# Recognition of the toxin RelE by a designed nanobody

The target was the addiction module toxin RelE from Gammaproteobacteria.

Target sequence: MLLLEQTKTFKKSLKKYQHKKIILEELKYIVELLLNEKPIPTKYRDHELKGNHVGIRELHLKPDALLLYIKMDRKKITLMAIGSHSEIF

Starting nanobody, numbered sequentially along the chain: QVQLQESGGGLVQPGGSLRLSCAASGFTISDNGMYWVRQAPGEGREWVSVISSKGKPTYYADSVKGRFTIARDNVKNTLYLLMDSLKSDDTAVYYCAALTLSDGSINLEIHWGQGTQVTVSS

This is the structural model for those sequences.
Amino acid sequence: MLLLEQTKTFKKSLKKYQHKKIILEELKYIVELLLNEKPIPTKYRDHELKGNHVGIRELHLKPDALLLYIKMDRKKITLMAIGSHSEIF
Amino acid sequence: QVQLQESGGGLVQPGGSLRLSCAASGFTISDNGMYWVRQAPGEGREWVSVISSKGKPTYYADSVKGRFTIARDNVKNTLYLLMDSLKSDDTAVYYCAALTLSDGSINLEIHWGQGTQVTVSS
């Protein structure tokens, strides 16, 4: 089974989304897919980051609401950050 | 506040059947992903089955496909695992789990029940 880990950064940034019900619902759905090792629908534009972010994946819950995560196949998902492009990068 | 209570485990012969129940309180199961996970003695936890928050998609481990059925009753706020054609390899503690996002504090958490023992022995 995949384990769910969440960084301190992710937990802190998630609290900023307390009024963004649609984004929070998308997040729950995506985390369910990740834990279950299901394909991420193409509309979320899931992809691996380049350069110094080796192993980190990014997807778009909304056009400017990003989820950054690390997947260790058949072991765990680590949620790294959630936020806009400018908040994360 | 979130509580999960499993029941329905027991001793059964190979080829037998059991229905596990998981009563949920403190949240609504139809709004959340719900899971069955098992742990055999001396082993790590194994993902058994999933029912997602978006509706009825289910997942089954290859070892249980065709024998186990995950289901939920939204009125009773209860998750089920219907287990048929049980084998000795199915002997484990079975845990109910939920992925929740709490309203007030906005915490994404996995909650676990205490487990129910299933023993398949000839």

All structures and binding outcomes described here were computed rather than measured, and only experiments could confirm them.

## Trial 1: S52T

S52T, in CDR2, increased predicted affinity, and the variant replaced the starting design as the reference. Serine had only grazed target E32, whereas threonine rested against target Y29. Its extra methyl group probably offered the aromatic ring some nonpolar surface while preserving the hydroxyl. Nearby, binder Y35 gained contact with target M1 and N36, and binder W47 exchanged target M1 for K38.

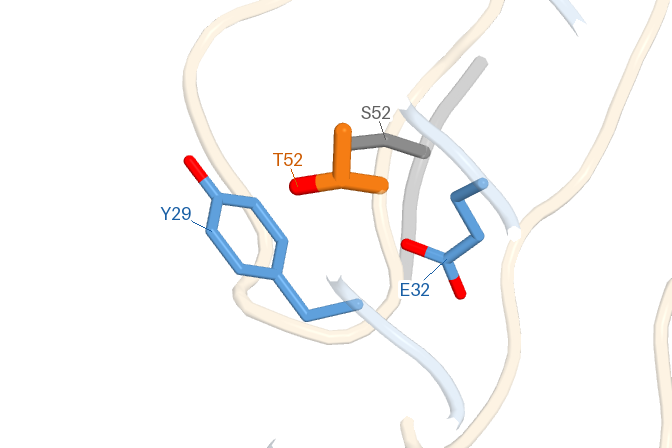
S52T is shown with the old side chain in gray, the new one in orange and target residues Y29 and E32 in blue. Each close-up shows one of several predicted models, with close polar atoms joined by dashes; the text goes by what most predictions agree on, which may be fewer bonds.

## Trial 2: L99I+L101K+L108I

L99I+L101K+L108I ranked far lower than the reference and was discarded. These CDR3 leucines had covered a largely nonpolar surface: L99 met target V31, E32 and L35, L101 met target L24 and K28, and L108 met target L4, Q6 and V31. The variant could not be placed reliably. Isoleucine branches closer to the backbone and may have fitted poorly, while the new lysine may have been repelled by target K28.

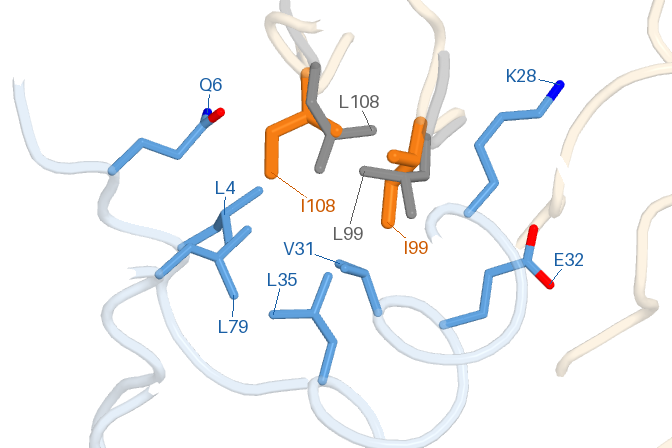
L108I and L99I are laid onto the reference pose near target L4, Q6, V31 and L35.

## Trial 3: K54R+D103Y+S105T

Predicted affinity increased with K54R+D103Y+S105T, and all three replacements were carried forward. In CDR2, arginine kept the lysine's salt bridge to target E26 and its contact with Y29, although it approached the like charge of target K43.

The new contacts lay in CDR3. Where aspartate had lacked a steady partner, Y103 lay against target K21 and L24 and hydrogen-bonded to E25. T105 turned a glancing contact with target K15 into a backbone hydrogen bond, and binder I106 also reached that lysine. This wider footprint plausibly explained the gain, though no replacement was tested alone.

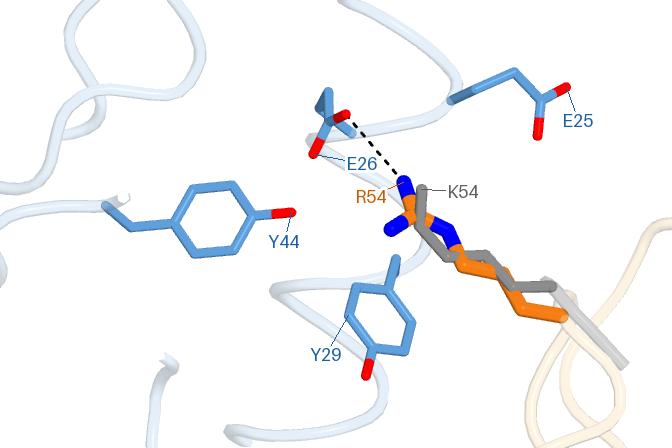
K54R is shown with target E25, E26, Y29 and Y44.

## Trial 4: G33R+R54N+L108N

G33R+R54N+L108N caused a large decrease in predicted affinity, leaving the reference unchanged. Binder G33, in CDR1, had made a backbone hydrogen bond to target E32, binder R54 had paired with target E26, and binder L108 had covered target L4, Q6 and V31. No trustworthy complex emerged for the variant. Crowding at position 33, loss of the salt bridge and a polar amide on a nonpolar patch could each have contributed.

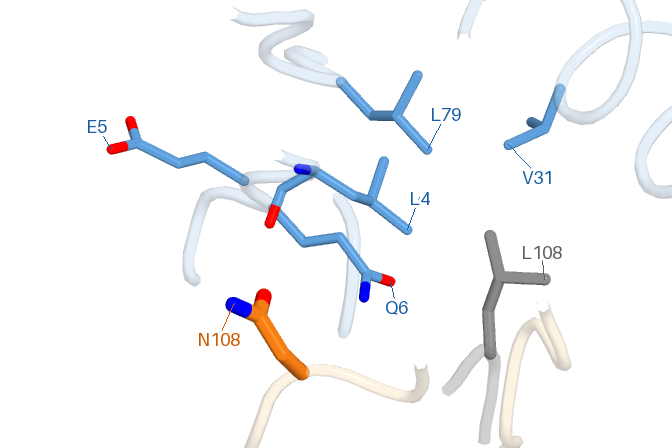
L108N is superimposed on the reference pose beside target L4, Q6, V31 and L79.

## Trial 5: N32Y+V50L+L99Q

The variant N32Y+V50L+L99Q ranked lower and was not kept. In CDR1, tyrosine lost the asparagine's hydrogen bond to target K28, while in CDR2, L50 retained target N36 and added K38. Q99 left the leucine's site on target V31, E32 and L35 for M1. The whole binder shifted, losing the bond from its G33 to target E32 while forming new backbone bonds to target Q6. Removing a nonpolar anchor may have allowed this slide.

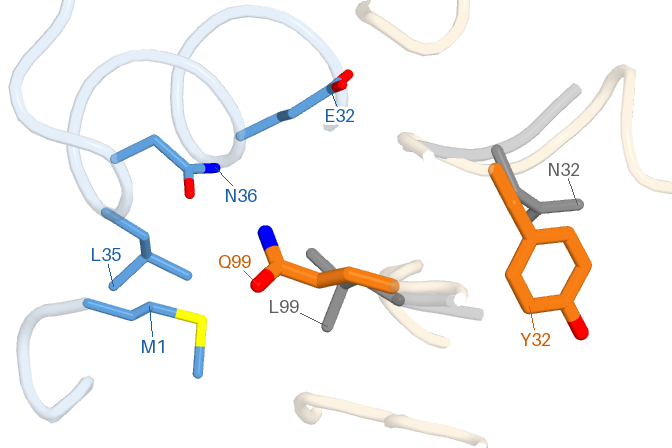
L99Q and N32Y are shown near target M1, E32, L35 and N36, with the old binder laid onto the new pose.

## Trial 6: I106V

I106V left predicted affinity essentially unchanged, and the reference kept isoleucine. At this CDR3 position, valine preserved the contacts with target L14, K15 and Q18 and also met L24. The site apparently accommodated either branched nonpolar side chain.

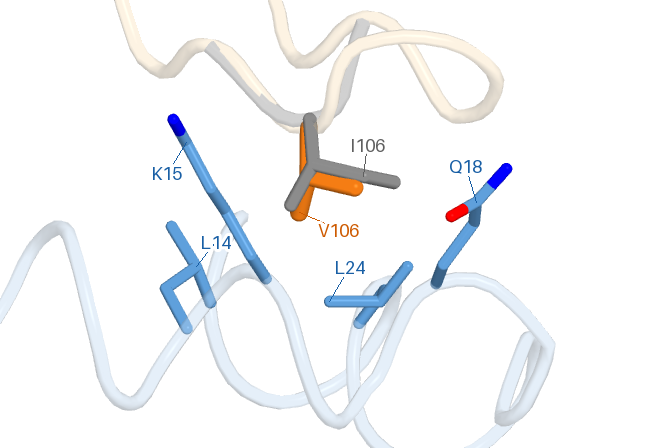
I106V is shown among target L14, K15, Q18 and L24.

## Trial 7: N32H+G33P+R54K

With N32H+G33P+R54K, the design ranked far lower and was set aside. Its binding geometry was too uncertain to interpret. Lysine had already served at position 54, so suspicion fell on CDR1, where N32 and G33 had hydrogen-bonded to target K28 and E32, respectively. Proline restricts the backbone and histidine is bulkier than asparagine, so either might have distorted the loop's approach to the target helix.

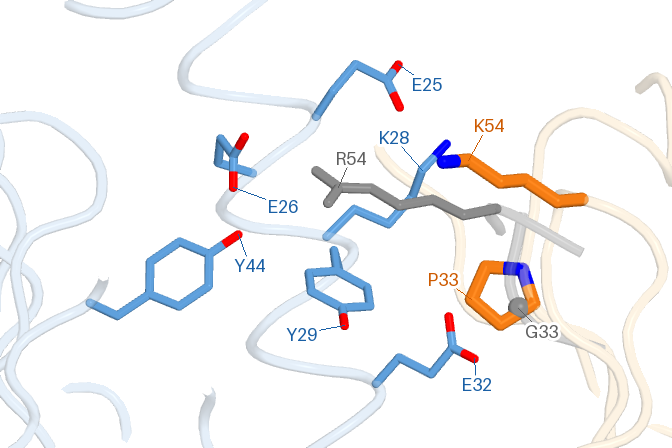
R54K and G33P are shown with target E26, K28, Y29 and E32.

## Trial 8: G33A+E109G

G33A+E109G produced a large increase in predicted affinity and became the reference. Alanine nestled against target E32 in place of the glycine's backbone hydrogen bond. In CDR3, E109 had lacked a stable partner, and glycine only brushed target L4 and Q6. Binder I110 gained target L35, but several contacts disappeared, including those of binder T52 with target Y29 and binder R54 with target E26.

A methyl group may have filled a small gap at position 33, and glycine may have let CDR3 settle more comfortably. Their contributions could not be separated.

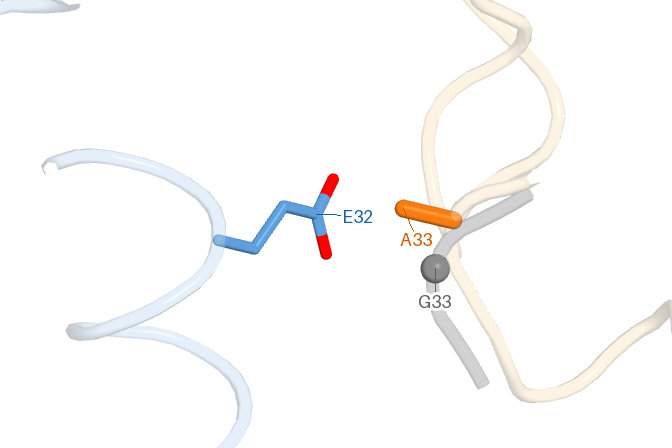
G33A is shown beside target E32.

## Trial 9: Y35N+T52R

Predicted affinity decreased sharply with Y35N+T52R, and neither replacement was retained. In CDR1, the smaller N35 still touched target M1 and hydrogen-bonded to N36, but lost the tyrosine's packing against the latter. R52 reached target Y29, yet neighboring binder S53 lost its backbone and side-chain hydrogen bonds to target E32, and binder Y59 left target K38. The new contacts probably could not compensate for this disturbance of CDR2.

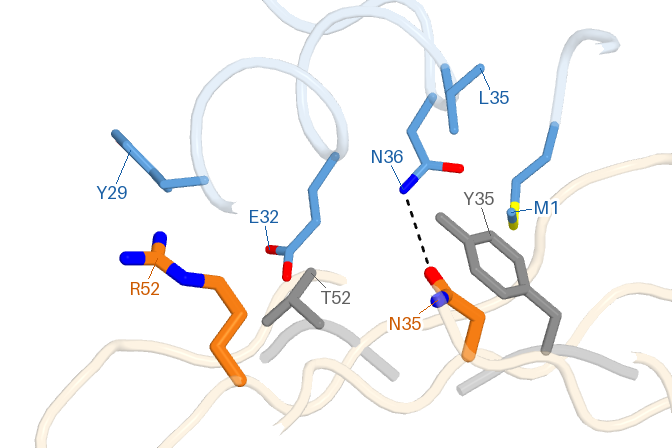
Y35N and T52R are shown with target M1, Y29, E32 and N36.

## Trial 10: D31Q+L99W

D31Q+L99W ranked far lower, so the reference stood. Binder D31, in CDR1, had made a backbone hydrogen bond to target K28, and binder L99 had fitted against target V31, E32 and L35. Without a dependable model of the variant, the cause remained conjectural. Tryptophan may have been too large for the leucine's site, and glutamine removed a negative charge near a target lysine.

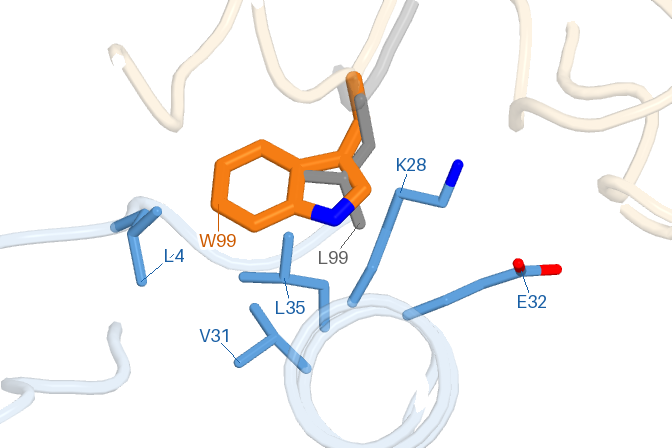
L99W is shown with target K28, V31, E32 and L35.

## Trial 11: G109N

The single replacement G109N greatly decreased predicted affinity, and glycine stayed. Asparagine lost the faint contact with target L4 and Q6, while binder W47 regained target M1. These small changes did not explain so large an effect. Glycine may have permitted a backbone shape or close approach that was harder for asparagine or the original glutamate.

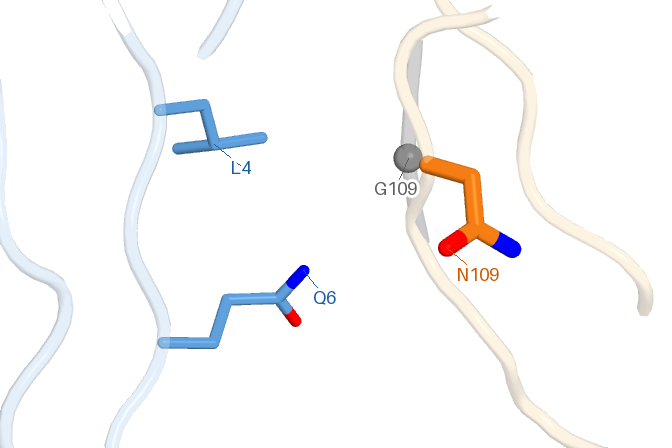
G109N is shown near target L4 and Q6.

## Trial 12: R54H+Y103Q

R54H+Y103Q ranked far below the reference and was dropped. Arginine had lain against target Y29, and tyrosine had covered target L24 while hydrogen-bonding to E25. Neither new side chain held a steady contact. Both were shorter and probably fell short of the target helix, although the cost of each was unresolved.

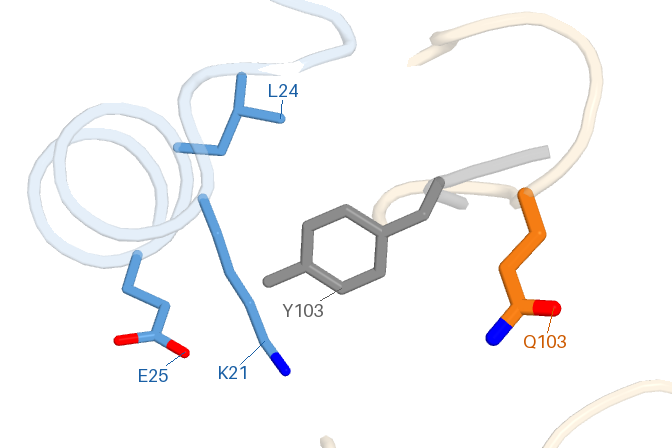
Y103Q is shown with target K21, L24 and E25.

## Trial 13: Y59M

Y59M, in CDR2, decreased predicted affinity and was not adopted. Both tyrosine and methionine lay against target K38, so the contacts alone offered no explanation. An aromatic ring may have suited lysine better, since it can provide a flat surface for the aliphatic chain and attract the positive charge.

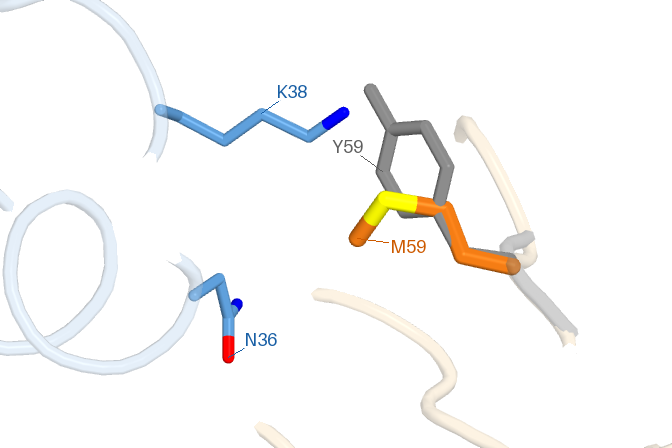
Y59M is shown beside target N36 and K38.

## Trial 14: V50Y+Y103F

A large decrease in predicted affinity followed V50Y+Y103F, and the reference was retained. In CDR2, valine had scarcely reached target N36, whereas Y50 pressed against target E32 and N36 and hydrogen-bonded to both. F103, lacking the tyrosine hydroxyl, lost both the bond to target E25 and the contact with L24. That hydroxyl may have held the ring in place, but a cost from added bulk at position 50 could not be excluded.

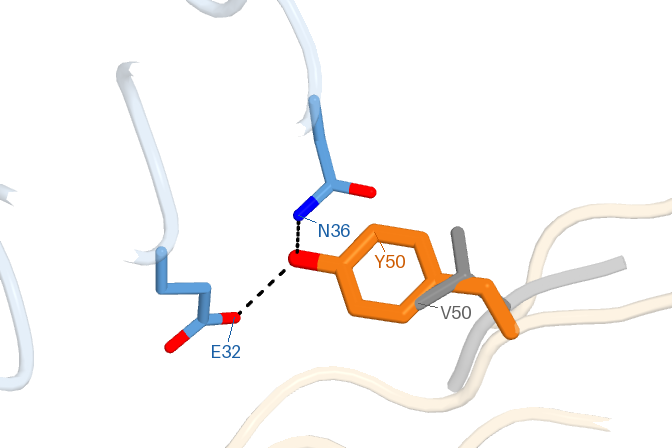
V50Y is shown with target E32 and N36.

## Trial 15: G104A+N107Q

G104A+N107Q ranked higher and became the reference. Neither CDR3 position had engaged the target steadily. Afterward, A104 still did not, Q107 only skimmed target K15, and framework residue W47 gained target M1. These contacts explained little. Alanine may have limited the loop's flexibility, or the longer glutamine may have helped at the edge of the interface.

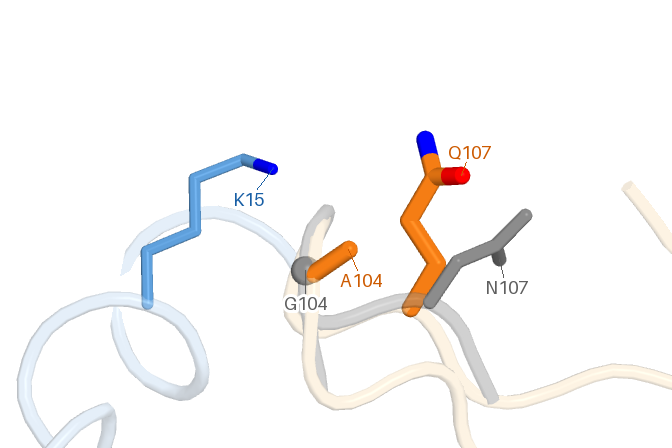
N107Q and G104A are shown with target K15.

## Trial 16: L101N

On its own, L101N decreased predicted affinity steeply and was rejected. The CDR3 leucine had rested on target L24 and K28, and without it no reliable binding arrangement was found. Asparagine is similar in size but polar, which suggested that this site depended on nonpolar contact with the target leucine and the lysine's aliphatic chain.

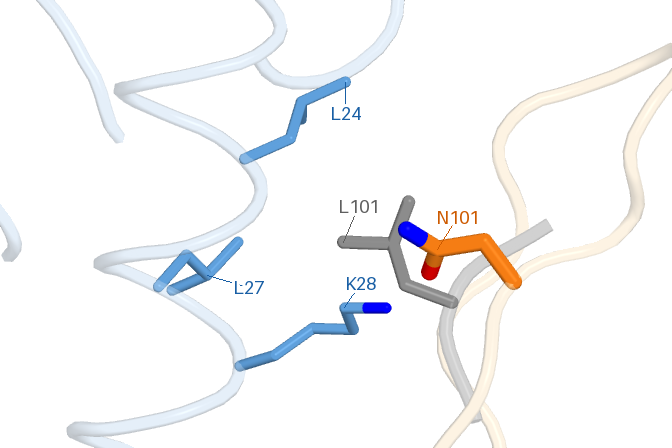
L101N is shown with target L24, L27 and K28.

## Trial 17: L99Y+T105G

The pair L99Y+T105G ranked far lower and was not carried forward. Binder L99 had occupied the surface formed by target V31, E32 and L35, and binder T105 had made a backbone hydrogen bond to target K15. The variant's placement was uncertain. Tyrosine, like tryptophan earlier, may have overfilled the site, while glycine could have loosened CDR3.

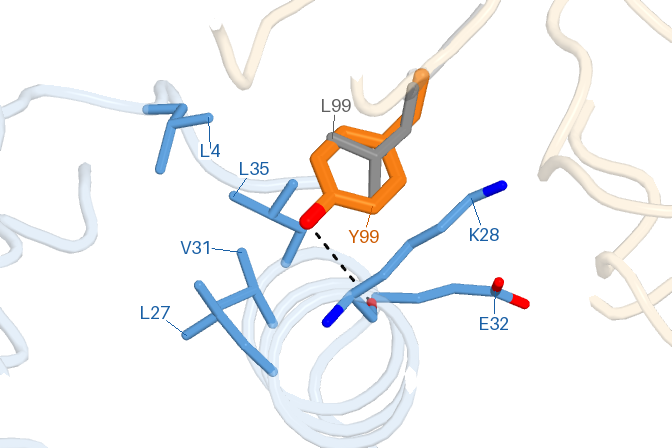
L99Y is shown among target K28, V31, E32 and L35.

## Trial 18: D31R+A33K

D31R+A33K strongly decreased predicted affinity, and the reference remained in place. R31 lost the backbone hydrogen bond to target K28 and brought a like charge toward it. K33 made only marginal contact with target E32, despite their opposite charges. Binder S53 also lost its hydrogen bonds to that glutamate, and binder Y35 its packing against target N36. The long side chains probably disrupted a closely fitted region.

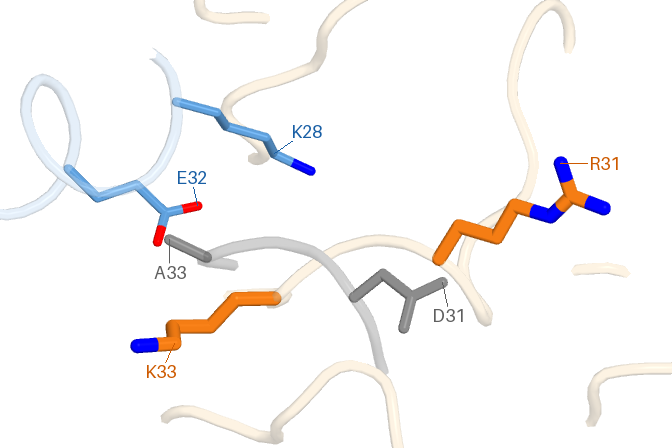
A33K and D31R are shown with target K28 and E32.

## The final design and what the predictions favored

The best design was the reference established in trial 15. It carried G33A+S52T+K54R+D103Y+G104A+S105T+N107Q+E109G and ranked far higher than the starting nanobody, with a confidently modelled interface.

Final sequence: QVQLQESGGGLVQPGGSLRLSCAASGFTISDNAMYWVRQAPGEGREWVSVITSRGKPTYYADSVKGRFTIARDNVKNTLYLLMDSLKSDDTAVYYCAALTLSYATIQLGIHWGQGTQVTVSS

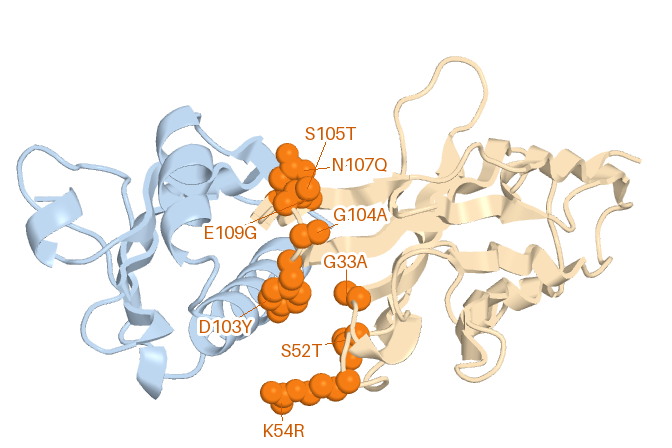
The final complex is shown with the target in pale blue, the binder in pale orange and the side chains that differ from the start as orange spheres.

The predictions favored an aliphatic CDR3 surface, with leucines at 99, 101 and 108 covering target L24, K28, V31 and L35. Position 106 accepted isoleucine or valine, and binder I110 extended the surface to target M1, L4 and L35. Around this core, the best design placed Y103 against target L24 and E25, R54 against target Y29, Y35 against target N36 and Y59 against target K38.

Hydrogen bonds tied binder D31 and N32 to target K28, binder S53 to target E32, and binder T105 to target K15. Small residues were favored at binder positions 33 and 109, as alanine and glycine. Single replacements supported T52, Y59, L101 and G109 most directly, while the other preferences were inferred from combinations or modelled contacts.

The predictions argued against polar residues in place of the core leucines, aromatic bulk at 99, long side chains or proline at 33, and changes that separated binder S53 from target E32. Added contacts did not ensure higher predicted affinity, and every variant that improved kept CDR3 seated on the target's nonpolar surface.